A minibinder against Regulatory protein GemA

A tyrosine, with its broad ring and polar tip, stands out among the leucines, isoleucines and acidic side chains on a largely helical surface of the target, Regulatory protein GemA from Bacteroidales. The binder is a miniprotein of 63 residues. All structures and binding effects here are computed rather than measured, and they may be mistaken.

The target sequence, which may be one domain of the protein: MMEQKTKKPISKSLIKRLHIIYSAQGIDDEQKRAILLDLTDGRTNTTKELTYSEAMYLCGYLNGAKKENQDLTITEREIRRRRSAVLKRVQRIGIDTTDWGAVNAFCLDTRIAGKKFRELDGEELLLLIPKLESILKKKEDGGY

The starting binder: QPLPKFMKRVIVWQARKRLAASRGNPEAARRARRIIEFHLRKYPDDPELTRSLRAILREVEAQ

In silico complex, binder last:
């Protein structure tokens, strides 16, 4: 897989793209040179001396590493976002969300969630949103 | 699927950078641990990478 058979030289746009990738991933000059020497089996430590195939291969691997890091970080942020969305609606229903006992008592109802708020996983939090919207709609229809 | 030599260098270097950022920052330390453990699970058959990542992980956890 590492052997590059194409003789096509790297383009200016691909050089710029690689430097954007280096910067976005915090790859400094020392690391860049080491990566390029490993990629080219000692031939070059300079981005502009890569072949087109070498540059595309490197882009593929570096972009994959960035996506993996983003996916891991998104999971934590997404859980926090879903918790916020649930609590906002619980508060609108009329429950004091500064009182964890009140929040947990509401969530423990089997018609709501059947478990304490902090025990809800990301999917359960997401599925709870339409239930809470339905409760809010009935309350609003009755008073407005 | 075989991990290129240059990518082992990237993974280890990124893990060390995350270790440095994790000092006094519990959120950064949790993120560092998750990412290191992800790579340990993804590349279990690479002893050089595993040794390096486990050493870094021990330092993250020792904080």

That tyrosine is the target's Y61. Each variant is compared with the parent, meaning the best design so far. The first parent is the starting binder, whose position on the target cannot be modelled reliably.

Up, down or flat: where does predicted binding go after F6V in the binder's first helix? Down. Valine replaces a large aromatic ring with a small branched group, which offers less surface to bury. Neither version has a dependable placement on the target, so no particular contact can be blamed.

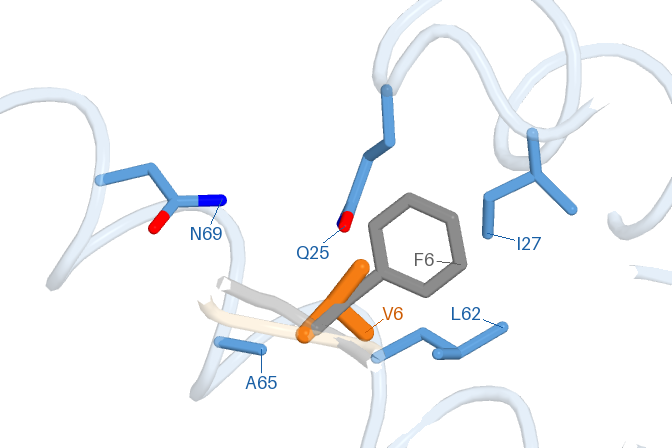
F6V near target Q25, I27, L62, A65 and N69, with the old binder laid onto the new pose, the old side chain gray, the new one orange and target residues blue. Dashes in these pictures mark polar contacts in a single prediction; only those that persist from model to model count as bonds in the text.

Is binding predicted to be tighter or looser after F6Y? Looser. Tyrosine keeps the ring and adds a hydroxyl, which needs room and, if buried, a hydrogen-bond partner. Either demand might be the trouble, but the binder's position remains uncertain.

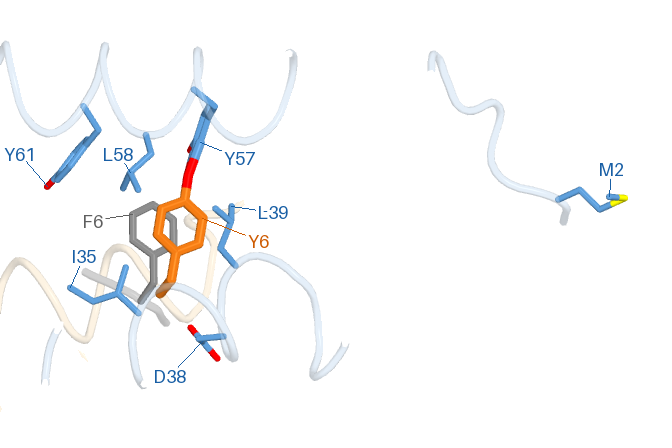
F6Y with target I35, D38, L39, Y57, L58 and Y61.

Does F6L strengthen the modelled binding to the target? No, binding gets weaker. Leucine is hydrophobic and comfortable in a helix, but it lacks a flat aromatic face. With no trustworthy contacts to compare, the result only hints that oily character is not enough.

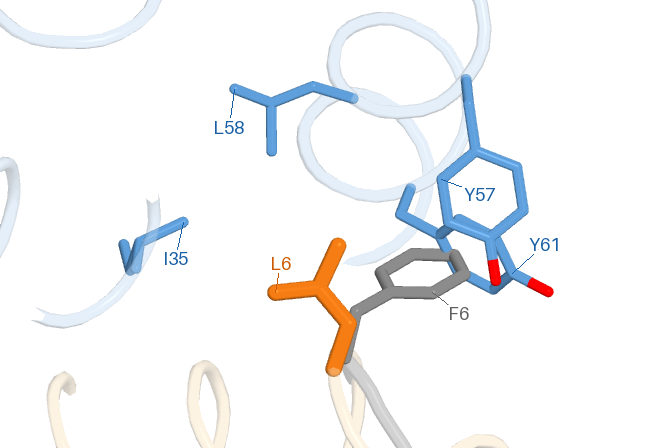
F6L near target I35, Y57, L58 and Y61, with the old binder laid onto the new pose.

Does predicted binding go up, go down or stay flat after F6T? It goes down. Threonine is small, polar and branched close to the backbone, which tends to suit helices poorly. The placement is again too doubtful to show which property matters.

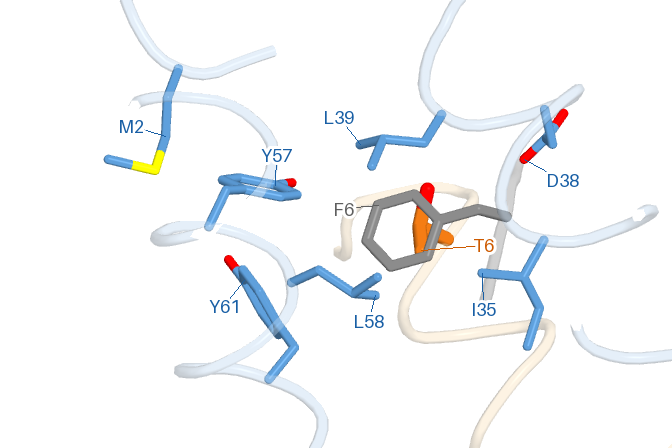
F6T with target I35, D38, L39, Y57, L58 and Y61.

Tighter or looser binding after F6M? Looser, by prediction. Methionine can bend to fit many hydrophobic surfaces, though it is slimmer and less rigid than phenylalanine. That flexibility does not give the binder a definite position on the target.

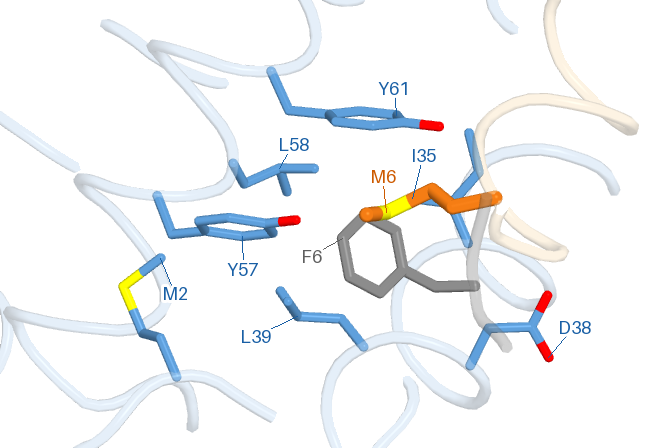
F6M with target I35, D38, L39, Y57, L58 and Y61.

Is F6H expected to strengthen binding? No, it is expected to weaken it. Histidine offers a flat ring, but a smaller and more polar one. The unresolved interface supplies no explanation, although a ring as such appears insufficient.

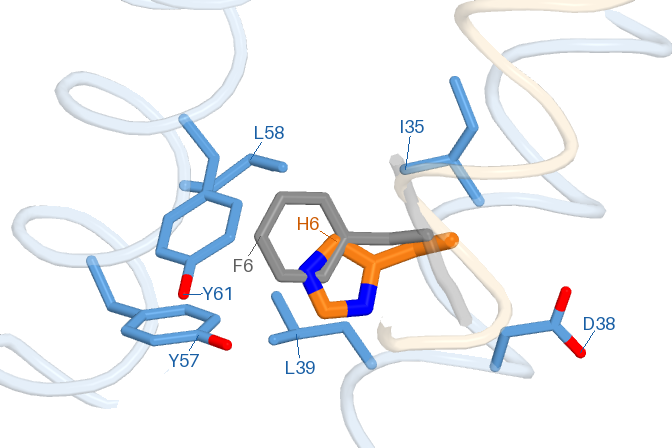
F6H near target I35, D38, L39, Y57, L58 and Y61, with the old binder laid onto the new pose.

Up, down or flat for computed binding after F6I? Down, and still without a reliable arrangement of the two proteins. Taken together, these variants suggest that position 6 favors phenylalanine's combination of size, flatness and nonpolar surface. The starting binder remains the parent.

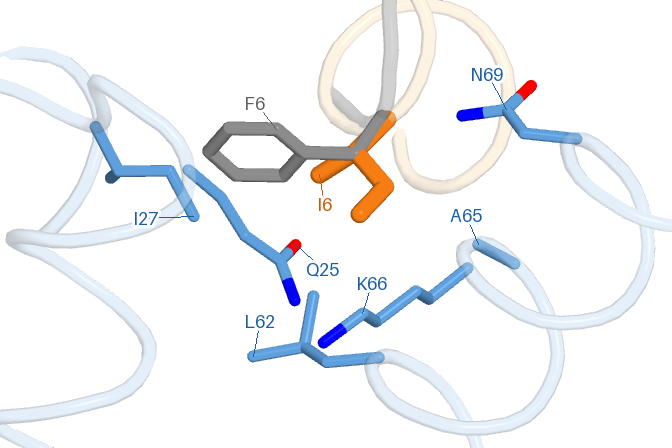
F6I near target Q25, I27, L62, A65, K66 and N69, with the old binder laid onto the new pose.

Does the model give tighter or looser binding after Q14D, further along the first helix? Tighter. The binder now takes up a credible position, in which D14 just grazes the target's N69. Aspartate is shorter than glutamine, carries a negative charge and can accept a hydrogen bond from an asparagine amide. So faint a contact hardly explains the gain, however. Q14D is carried forward into the new parent.

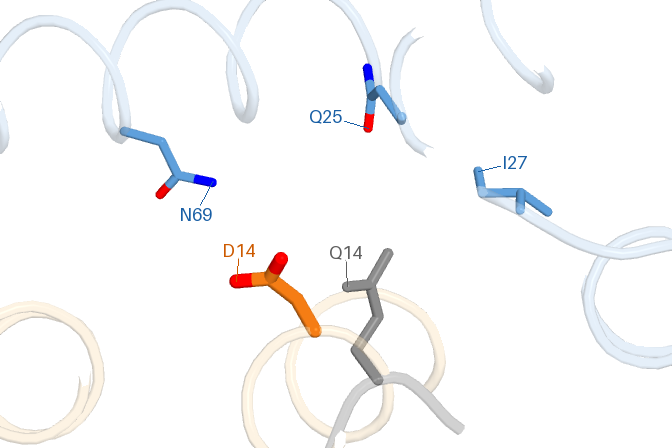
Q14D with target Q25, I27 and N69.

Does K5A, in the first helix, strengthen predicted binding? No, binding gets weaker. The parent's K5 rests against the target's D38, whereas the alanine variant can no longer be placed with confidence. A long, positively charged side chain plausibly suits this acidic neighbor, and a methyl group supplies neither reach nor charge. K5 stays.

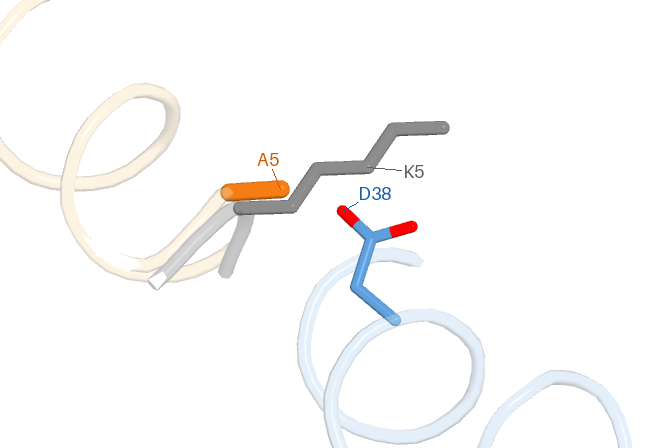
K5A with target D38.

Which way does predicted binding move after P4D, in the loop before the first helix: up, down or nowhere? Far down. In the parent, P4 lies against the target's Y61, and with aspartate the whole arrangement becomes uncertain. Proline rings often stack well on aromatic side chains, and they also stiffen the backbone. Aspartate probably gives up both benefits while bringing a charge to the tyrosine's face. P4 is retained.

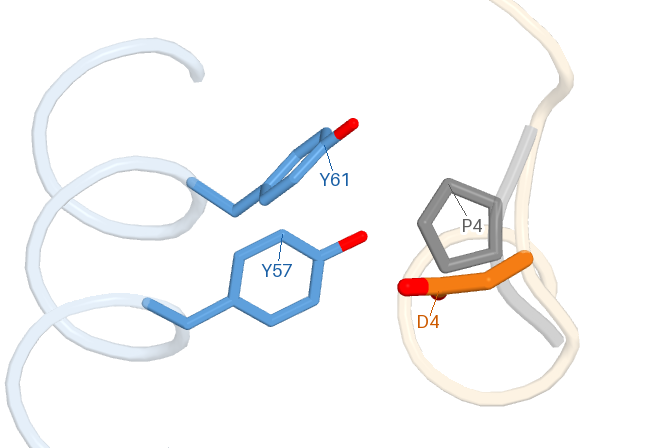
P4D near target Y57 and Y61, with the variant laid onto the earlier design's pose.

Is tighter or looser binding expected after R31Q in the binder's second helix? Tighter. The arginine touches the target's E76 and forms a salt bridge with it. The glutamine instead leans on target T73 and makes a hydrogen bond to the backbone of I74, both in a loop. Elsewhere, the binder's R9 loses touch with target I35. A shorter, neutral amide may fit this loop better, and an exposed salt bridge can be worth little because water competes for both charges. R31Q joins Q14D in the parent.

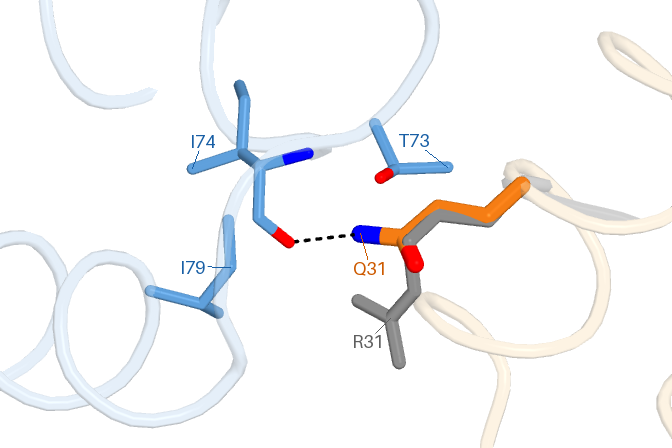
R31Q near target T73, I74 and I79, with the old binder laid onto the new pose.

Does R9Y, in the first helix, strengthen binding in the model? No, binding stays about the same. R9 contacts the target's A34 and D38, with a salt bridge to the latter, while tyrosine keeps only the contact with D38 and no charge pairing. Meanwhile the binder's F6 comes against D38 and gains a backbone hydrogen bond to it, and the binder's R34 bonds to the backbone of target L72. The gains and losses may roughly cancel. The parent keeps R9.

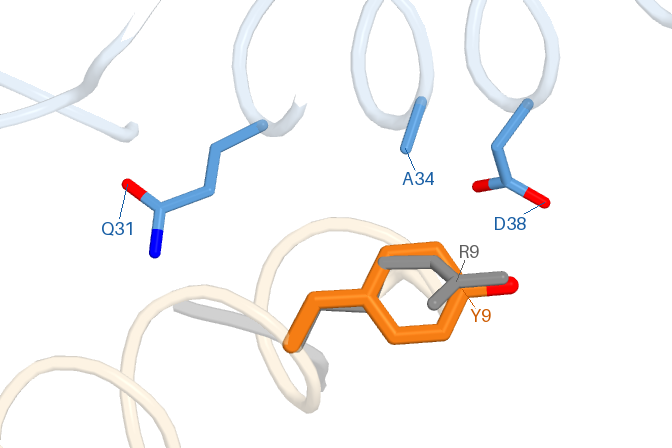
R9Y with target Q31, A34 and D38.

Up, down or flat: predicted binding after F6V, now made in the parent carrying Q14D and R31Q? Down, by a wide margin. This parent shows F6 nestled among the target's I35, L39, Y57, L58 and Y61, a cluster of aliphatic and aromatic side chains. With valine, the binder has no dependable position. Valine is probably too short to span that cluster, so the substitution is dropped.

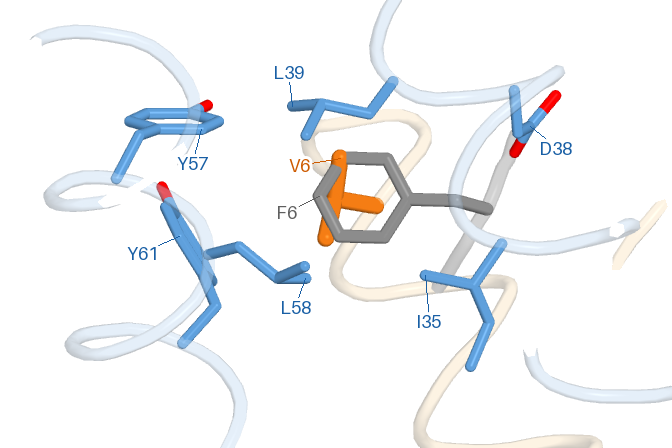
F6V with target I35, D38, L39, Y57, L58 and Y61.

Tighter or looser modelled binding after E27M in the second helix? Looser. The glutamate touches the target's I79, and methionine keeps that contact while also reaching E76 and R80. Elsewhere, the binder's R9 stops resting against target D38. The added neighbors are charged and may offer little to a nonpolar side chain, though the contacts leave the cause open. A wider footprint need not be a better one, and E27 stays.

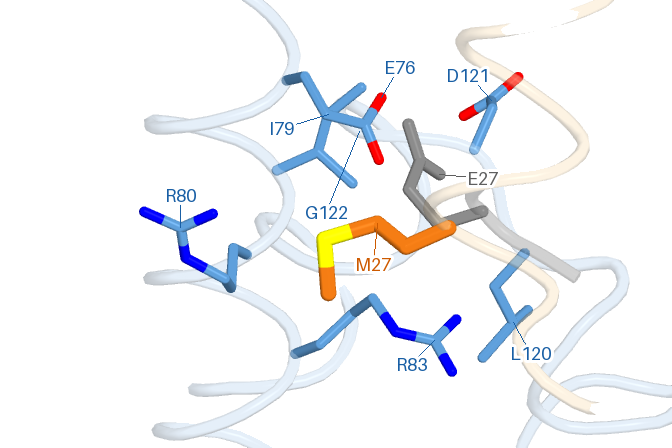
E27M with target E76, I79, R80 and R83.

Does R9M strengthen the predicted binding of the binder to the target? Yes, it strengthens it greatly. Methionine keeps arginine's contact with the target's A34 but gives up D38, salt bridge included. The binder's F6 gains contact with D38 and a backbone hydrogen bond to it, and the binder's H39 forms a hydrogen bond with target E68.

A slim, uncharged chain may suit the small, nonpolar A34 while leaving D38 free to meet the binder's backbone. Yet R9Y brings the same F6 contacts with no net benefit, so those alone cannot account for the gain. Methionine differs in holding on to A34 and in the new bond at H39, and either could contribute. R9M is carried forward.

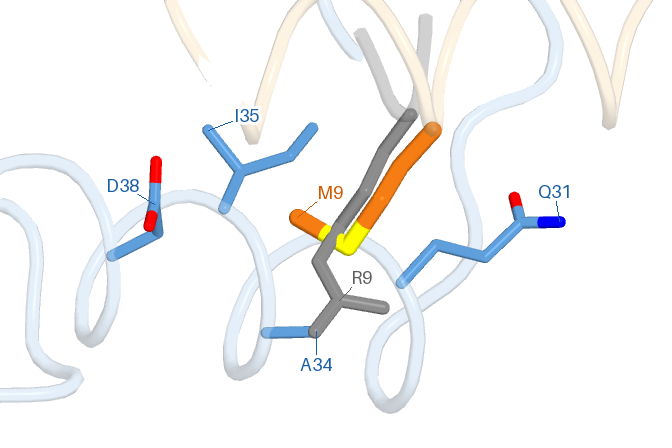
R9M with target Q31, A34, I35 and D38.

Is computed binding up, down or flat after F6I in the parent that now includes R9M? Sharply down. F6 contacts the target's I35, D38, L39, Y57, L58 and Y61, and its backbone bonds to D38. With isoleucine, no reliable placement survives. Its branched chain is hydrophobic but presumably cannot cover the surface that the flat ring does. F6 is kept.

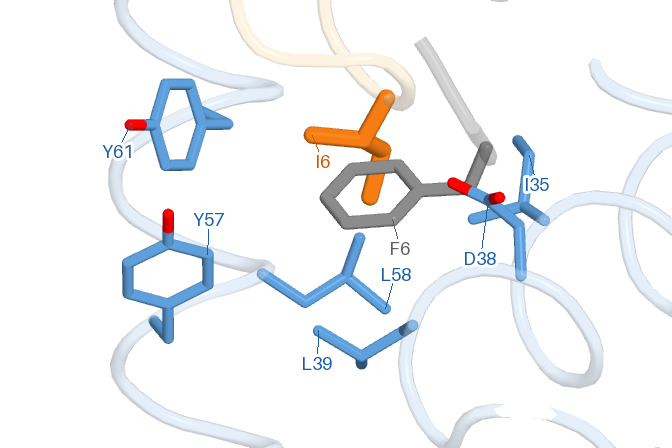
F6I with target I35, D38, L39, Y57, L58 and Y61.

The best design overall carries R9M, Q14D and R31Q. It is predicted to bind far better than the starting binder, and its interface is modelled with confidence.

Its sequence: QPLPKFMKMVIVWDARKRLAASRGNPEAARQARRIIEFHLRKYPDDPELTRSLRAILREVEAQ

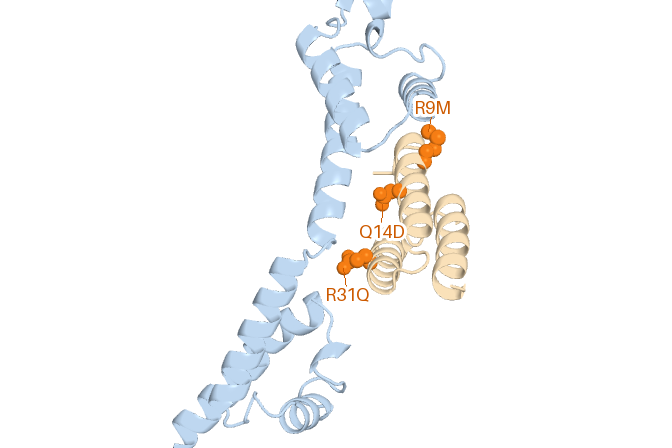
The whole final complex, with the target pale blue, the binder pale orange and the side chains that differ from the start as orange spheres.

What does this target want from a binder? The predictions favor a hydrophobic center built on phenylalanine at binder position 6, lying among the target's I35, L39, Y57, L58 and Y61, with its backbone bonded to D38. They also favor proline at position 4, against target Y57 and Y61, and lysine at 5, beside target D38. Position 9 does best with methionine against target A34, and position 14 with aspartate, which in the final model forms a hydrogen bond to target N69. Glutamine is preferred to arginine at 31, although its loop contacts do not appear in the final interface.

Other binder residues share the interface but are untested by substitution. On the first helix, M7 meets target Y61, V10 meets target I35, W13 covers target Q31 and I35, and K17 bonds to the backbone of target Q25 and G26. On the second, the binder's I35 and F38 lie against target L72, while F38, H39 and K42 engage target E68 through close contact, a hydrogen bond and a salt bridge, respectively.

The predictions argue against smaller, aliphatic or more polar replacements for the binder's F6, and against aspartate at 4, alanine at 5 and methionine at 27. They also discourage keeping a residue merely for its salt bridge, since the arginines at binder positions 9 and 31 each make one and each gives way to a neutral side chain with better predicted binding.